A helical leucine, with side chains from every CDR of a nanobody converging on it, marked the binding site on a DUF3572 domain-containing protein from Alphaproteobacteria.

Target sequence, possibly a single domain: MDREKAEITALRALAYLAGNEKNLDRMMRETGIDPRDLATTGDSGEILAGILDFLLGHEDMLIDFCEHEKMDALTPARARRLLPGAPMEDY

Starting nanobody: EVQLVESGGGLVQPGRSLTLSCAASGFLSSNNVVGWYRQAPGKQRELVAAILIGFAIYADSVKGRFTISRDNAKNSIYLQMNSLRPEDTALYYCAALVPGGGEEDYWGQGTQVTVSS

The predicted pose of the binder on its target:
Amino acid sequence: MDREKAEITALRALAYLAGNEKNLDRMMRETGIDPRDLATTGDSGEILAGILDFLLGHEDMLIDFCEHEKMDALTPARARRLLPGAPMEDY
Amino acid sequence: EVQLVESGGGLVQPGRSLTLSCAASGFLSSNNVVGWYRQAPGKQRELVAAILIGFAIYADSVKGRFTISRDNAKNSIYLQMNSLRPEDTALYYCAALVPGGGEEDYWGQGTQVTVSS
Repeated sequence: MDREKAEITALRALAYLAGNEKNLDRMMRETGIDPRDLATTGDSGEILAGILDFLLGHEDMLIDFCEHEKMDALTPARARRLLPGAPMEDY
Repeated sequence: EVQLVESGGGLVQPGRSLTLSCAASGFLSSNNVVGWYRQAPGKQRELVAAILIGFAIYADSVKGRFTISRDNAKNSIYLQMNSLRPEDTALYYCAALVPGGGEEDYWGQGTQVTVSS
């Protein structure tokens, strides 16, 4: 997986969340990202990373997203590691 | 089904501006992510800009120079490209990302932008 594919994965996650206003609202509350108000100010990588962090923290949505996208369940976590602010591996 | 048709490409000198347009035929939800990607010869396709509702994301290389916008009434997506550089030379694709996998996404055929003296 490269950076471009990681960005596309995060954009698909945003589209998944946008399909349910309650899920999108939860993401905005928990991350502080507001996709409707921040069109000109955010760093693309940081915003996309925050979207994936939200999804990765909600296992029921994560599983549902991966099933809808016909995506390996590990793909969102791999994508997150290629975006800014990824946790350092403890290993 | 949605078809996407790009227009507005061409040959321009460095420092000039172009506006790309993408006309969608058929229904496209306001909640779909729509965007512009580009591919230079011998390179992988890269995200240029994407927009959802009012939220815009830009590649770092174009931030501050390019602006994506969407006109839902015209079912159209635009990319305003200012301060063009030779490295912006590429085939520019309009895309709409649809849940359920990449083969269900809609892609245009592309419009060529060439920035050269």

All structures and binding effects here were computed, not measured, and may be mistaken. Numbering runs sequentially along each chain rather than by an antibody scheme.

That leucine, target Leu11, met binder Val33, Ala50 and Leu97. CDR2 covered a nonpolar surface around target Leu14 and Pro35, while CDR3 reached the charged target residues Arg12 and Glu69. Every substitution was made in the working design, the best nanobody so far.

The first mutant was G54W/L97F. Gly54 in CDR2 had only grazed target Pro35, and Leu97 in CDR3 had rested against target Leu11. The pair was predicted to strengthen binding and became the working design. Trp54 lay against target Pro35, Phe97 spanned target Ile8 and Leu11, and binder Phe55 gained contact with target Ile33. The aromatic rings probably buried more nonpolar surface, though their contributions could not be separated.

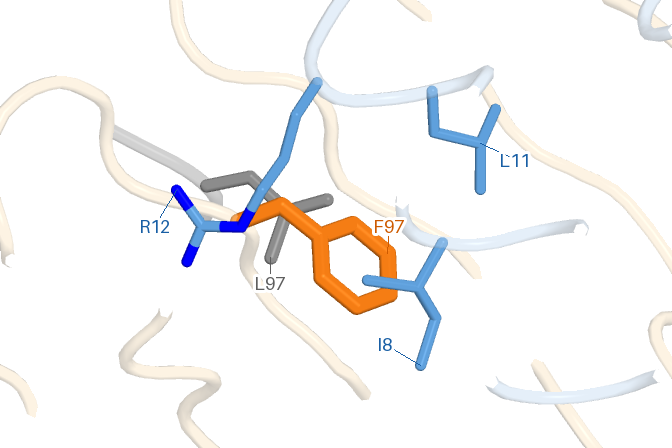
L97F beside target Ile8, Leu11 and Arg12, with the old side chain gray, the new one orange and target residues blue. Each close-up shows one of several predicted models, with close polar atoms joined by dashes; a bond that most other predictions lack is treated as absent in the text.

In L52A/P99S, Leu52 of CDR2 had touched target Leu14 and Ala18, while Pro99 of CDR3 had skimmed target Arg12, His68 and Glu69. The modelled interaction got much stronger, and both substitutions were kept. Ala52 still met Leu14, and Ser99 remained peripheral. Binder Ile53, Trp54 and Phe55 now reached target Ala18, Arg36 and Leu24, respectively, suggesting that a smaller residue at 52 let its neighbors settle closer.

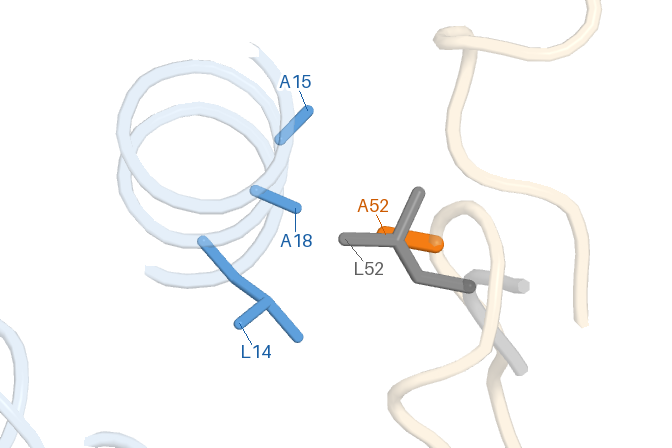
L52A beside target Leu14, Ala15 and Ala18.

Next came F55V/G100T. Binder Phe55 had nestled among target Leu14, Leu24, Met27, Met28, Ile33 and Pro35, and Gly100 in CDR3 had brushed target His68 and Glu69. This mutant was predicted to bind far worse and was dropped. Val55 retained only Leu14 and Pro35, and Thr100 made no lasting contact. Valine was probably too short to fill the hydrophobic hollow that the ring had occupied.

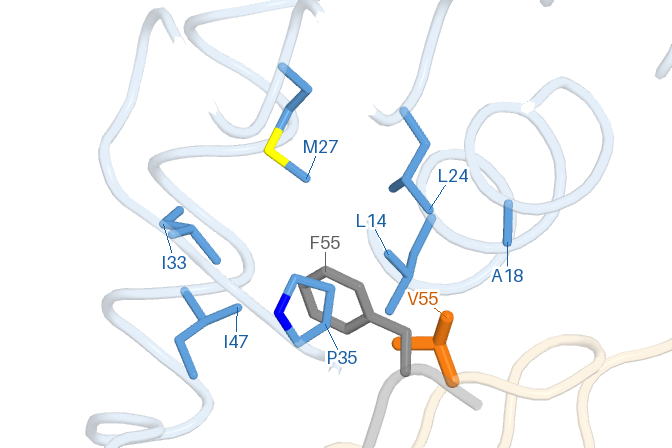
F55V among target Leu14, Leu24, Met27, Ile33 and Pro35.

A56M/E104Q replaced Ala56 in CDR2, at the edge of target Pro35, and Glu104 in CDR3, whose backbone hydrogen-bonded to target Arg12. Predicted binding weakened, so the working design stood. Both new residues made the same contacts as the old, but hydrogen bonds from framework Tyr37 to target Glu7 and from framework Asp60 to the backbone of target Asp43 disappeared. The local contacts did not explain these losses.

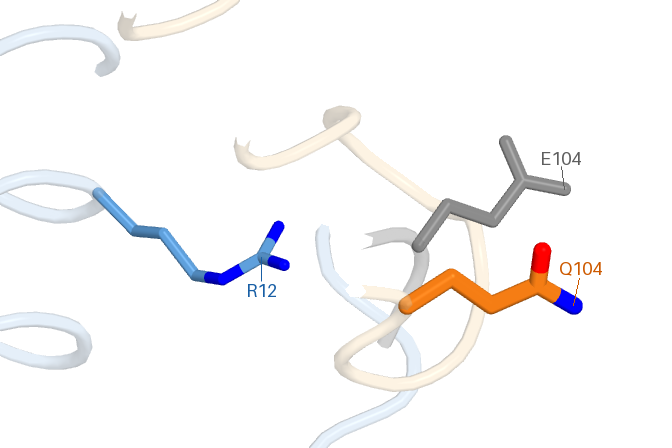
E104Q beside target Arg12.

V33A/F97L/E104L altered Val33 in CDR1, which lay on target Leu11 and Ala15, along with Phe97, over target Ile8 and Leu11, and Glu104, with its backbone bond to target Arg12. The mutant was predicted to bind better and became the working design. Ala33 kept Leu11, binder Ala52 picked up Ala15, and Leu97 touched Arg12 as well as Ile8 and Leu11. Leu104 preserved the backbone bond, although binder Asp105 lost its salt bridge to Arg12. A closer fit against the helix may have outweighed that loss.

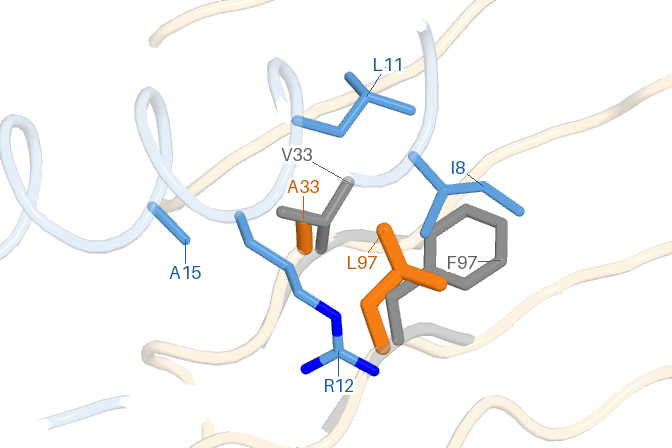
F97L and V33A beside target Ile8, Leu11, Arg12 and Ala15.

Before W54I/A56V, binder Trp54 had covered target Leu24, Met28, Pro35 and Arg36, whereas Ala56 had scarcely reached Pro35. The substitutions were predicted to weaken binding greatly and were discarded. Ile54 held only Pro35, and Val56 lightly touched target Leu38 and Ala39. A compact, branched side chain apparently could not replace the broad face of the indole.

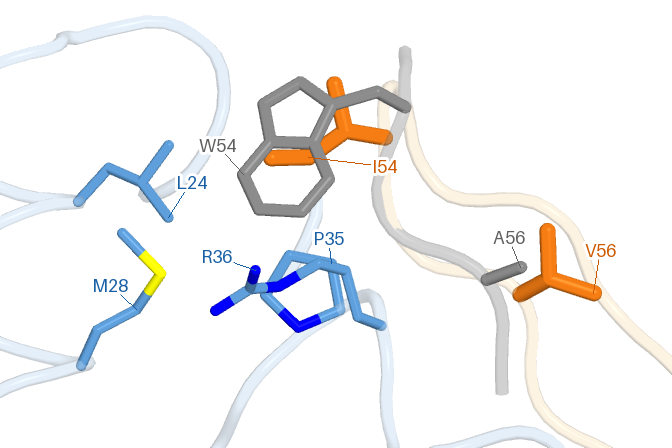
W54I and A56V near target Leu24, Met28, Pro35 and Arg36.

W54D/S99P exchanged the same tryptophan together with Ser99, which by now hydrogen-bonded to target Glu69. The modelled interaction became far weaker, and neither change was kept. Asp54 found no stable partner, and Pro99 only grazed Glu69 and nearby target residues. A short carboxylate probably suited the largely nonpolar patch poorly, despite target Arg36, and proline had no hydroxyl to offer.

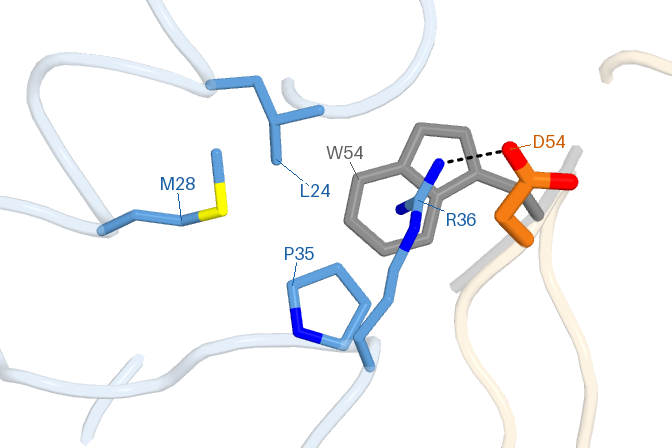
W54D near target Leu24, Met28, Pro35 and Arg36.

In A52M/G100Y, binder Ala52 had sat against target Leu14 and Ala15, and the backbone of Gly100 had bonded to target Lys70. Binding was predicted to be much worse, leaving the working design unchanged. The nanobody could not be placed reliably, so its contacts were unknown. Crowding at 52 and lost glycine flexibility at 100 were both plausible causes.

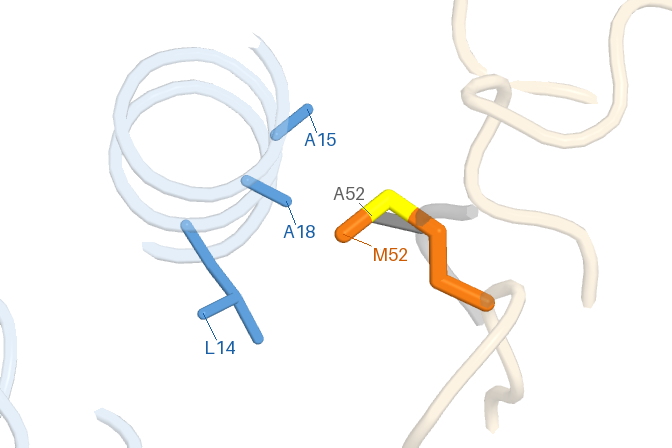
A52M with target Leu14, Ala15 and Ala18.

L97D/G102H/L104E lay entirely in CDR3. Leu97 had contacted target Ile8, Leu11 and Arg12, while the backbones of Gly102 and Leu104 had bonded to target Glu69 and Arg12, respectively. The mutant was predicted to bind far worse and was set aside. The nanobody shifted, Asp97 ended up near the like-charged Glu69, His102 made only glancing contact, and Glu104 disengaged. Framework Tyr37 and Arg45 also lost their hold on target Glu4. Introducing charge at a hydrophobic contact probably contributed.

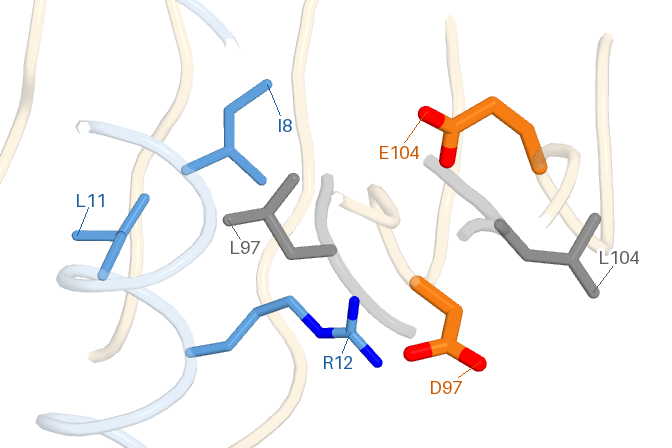
L97D and L104E with target Ile8, Leu11 and Arg12.

S99N/G101Q/L104F changed the serine bonded to target Glu69, a glycine that brushed the same glutamate, and the leucine whose backbone bonded to target Arg12. Predicted binding weakened sharply, and the mutant was dropped. Gln101 met target Lys70 and Phe104 met target Ile8, but Asn99 had no persistent contact. The nanobody shifted, losing framework bonds to target Glu4 and Glu7. The new packing seemingly could not repay the lost polar interactions.

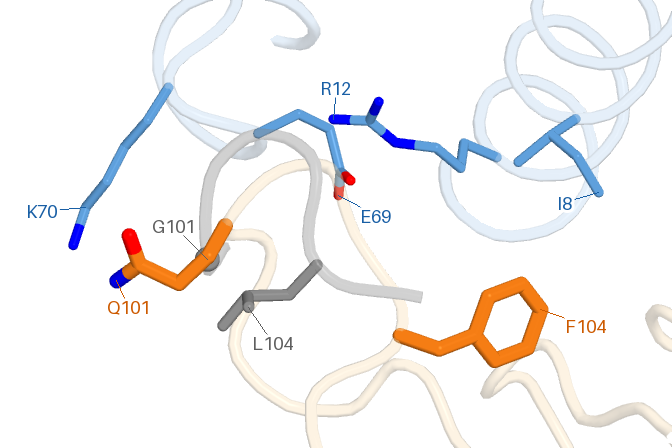
G101Q and L104F with target Ile8, Arg12, Glu69 and Lys70.

A52L/Y58R involved Ala52, against target Leu14 and Ala15, and Tyr58 of CDR2, paired backbone to backbone with target Ser44. The modelled interaction got much weaker, so the working design stayed. Leu52 kept the same partners, and Arg58 added a backbone bond to target Gly42. However, binder Ile53 lost target Ala18 and binder Trp54 lost target Met28, as though the leucine propped the loop away from the surface.

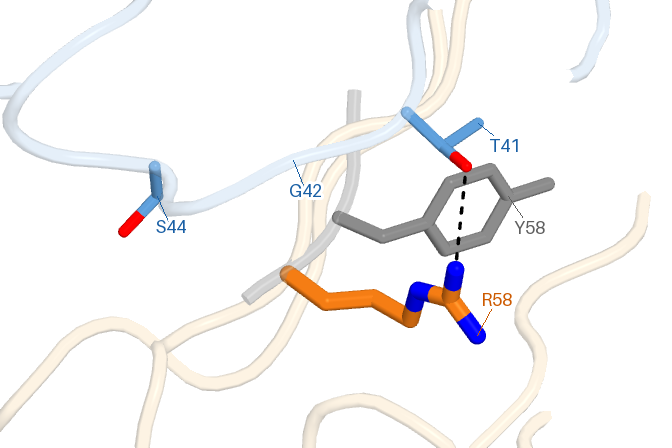
Y58R beside target Thr41, Gly42 and Ser44.

A52W/I57Y/L104E again replaced the alanine facing target Leu14 and Ala15. Ile57 of CDR2 had lain against target Ser44, Ile47 and Leu48, and Leu104 had made its backbone bond to target Arg12. The combination was predicted to weaken binding severely and was rejected. No dependable arrangement of the complex emerged, so steric crowding by the new rings remained a conjecture.

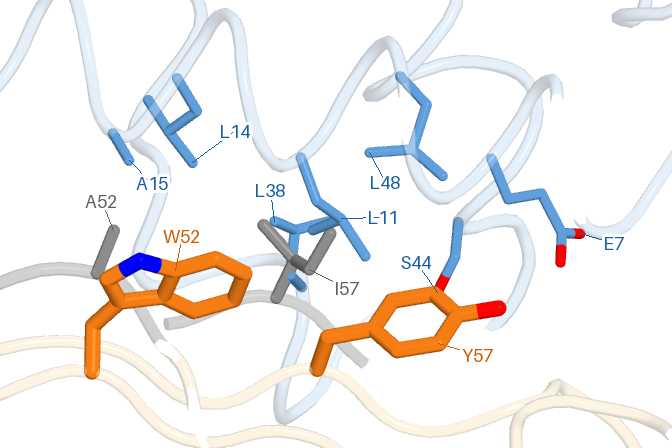
I57Y and A52W with target Leu11, Leu14, Ala15, Ser44 and Leu48.

In the CDR2 mutant A50Y/I53L/Y58K, Ala50 had touched target Leu11, Ile53 had touched target Ala18, and Tyr58 had bonded to the backbone of target Ser44. It was predicted to bind much worse and was not retained. Tyr50 stayed on Leu11, but Leu53 and Lys58 made only faint contacts, and binder Trp54 lost target Leu24 and Arg36. Extra bulk at 50 or altered branching at 53 may have displaced the loop.

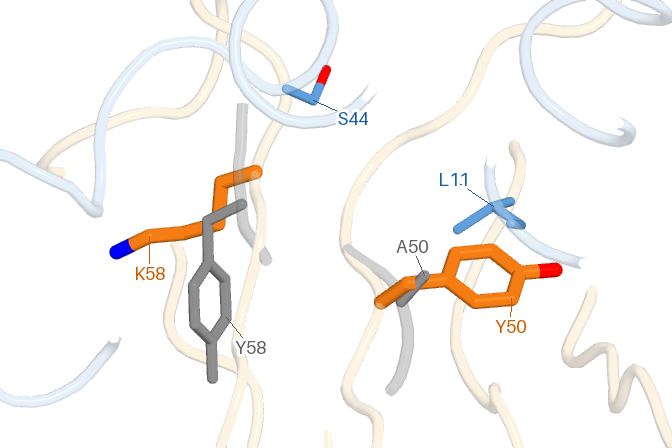
Y58K and A50Y with target Leu11 and Ser44.

S99Y/E103S replaced the serine bonded to target Glu69 and a CDR3 glutamate that hardly reached target Arg12. Predicted binding was essentially unchanged, and the working design was retained. Tyr99 lay against target Ala15, Tyr16 and His68, Ser103 stayed marginal, and the backbone of binder Gly102 gained bonds to Arg12 and Glu69. These contacts may have offset the loss of the serine's hydrogen bond.

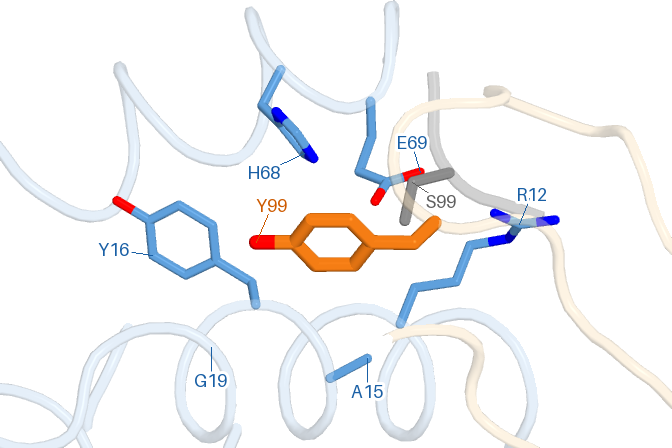
S99Y among target Ala15, Tyr16, His68 and Glu69.

With A56N/L97D, the outgoing alanine had skimmed target Pro35 and the leucine had covered target Ile8, Leu11 and Arg12. The modelled interaction was far weaker, and the mutant was discarded. Its placement was too uncertain to read contacts from, but the cost of stripping water from a carboxylate beside Ile8 and Leu11 offered a likely reason.

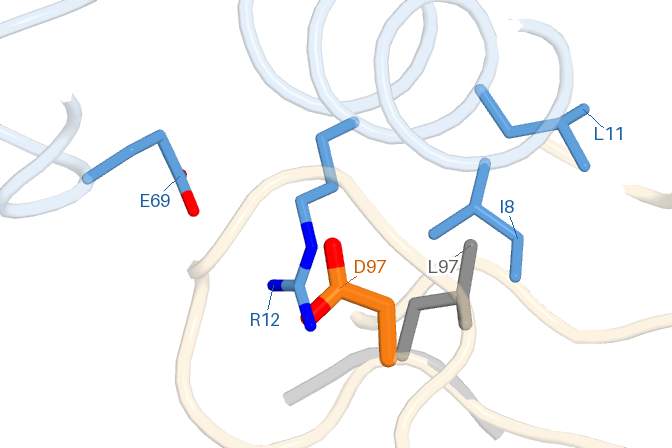
L97D, laid onto the earlier design's pose, with target Ile8, Leu11, Arg12 and Glu69.

F55V/L97Q changed the phenylalanine in the hollow between target Leu14 and Pro35, and the leucine over target Ile8, Leu11 and Arg12. The pair was predicted to weaken binding greatly and was not kept. The nanobody adopted a different pose, with Val55 on target Leu11, Leu14 and Leu48 and Gln97 without a regular partner. Too little hydrophobic contact probably remained to hold the original orientation.

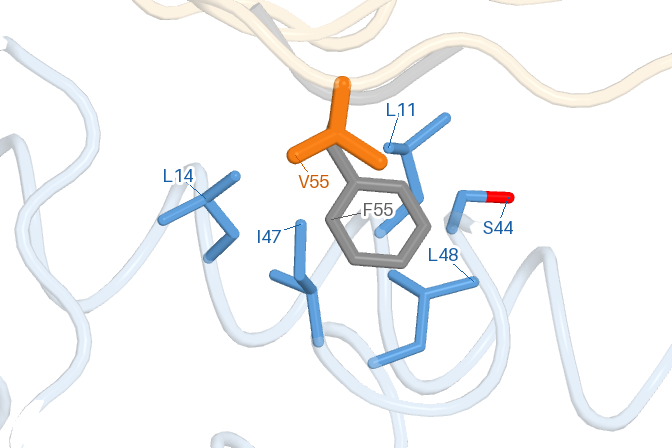
F55V, with the old binder laid onto the new pose, near target Leu11, Leu14 and Leu48.

In A33V/A52I, binder Ala33 had touched target Leu11, and Ala52 had touched target Leu14 and Ala15. The mutant was predicted to bind far worse and was dropped. Both new residues kept those partners, and binder Asp105 regained its salt bridge to target Arg12. Yet binder Ala50 lost Leu11, and framework hydrogen bonds to target Glu7 and Asp43 broke. The branched side chains may have wedged the surfaces apart.

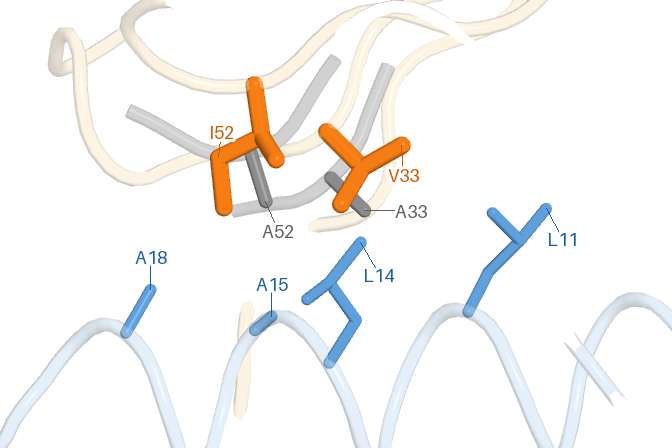
A52I and A33V beside target Leu11, Leu14, Ala15 and Ala18.

The best design overall therefore carried V33A/L52A/G54W/P99S/E104L, with position 97 back at its original leucine. Its interface was modelled with confidence, and it was predicted to bind far better than the starting nanobody.

Final sequence: EVQLVESGGGLVQPGRSLTLSCAASGFLSSNNAVGWYRQAPGKQRELVAAIAIWFAIYADSVKGRFTISRDNAKNSIYLQMNSLRPEDTALYYCAALVSGGGELDYWGQGTQVTVSS

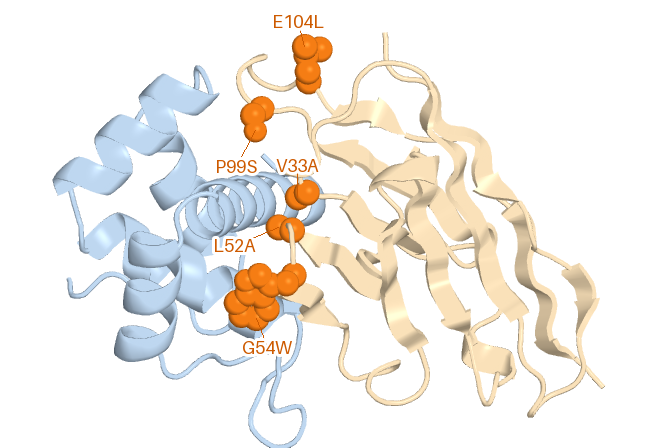
The final complex, with the target pale blue, the binder pale orange and side chains that differ from the start as orange spheres.

Because substitutions always came in groups, the preferences at individual positions remained inferences. The predictions favored large aromatics at binder positions 54 and 55, with tryptophan and phenylalanine covering the patch around target Leu24, Met28 and Pro35, flanked by binder Ile53 and Ile57. They favored alanines at 33, 50 and 52, close against the target helix bearing Leu11, Leu14 and Ala15, and a hydrophobic residue such as leucine at 97. Position 99 accepted serine or tyrosine. Around this core lay polar contacts worth preserving: CDR3 backbone bonds to target Arg12, Glu69 and Lys70, the backbone bond of Tyr58 to target Ser44, and the framework interactions of Tyr37, Arg45, Asp60 and Lys63. The predictions disfavored enlarging 52, shrinking 54 or 55, and placing a charged or polar side chain at 97.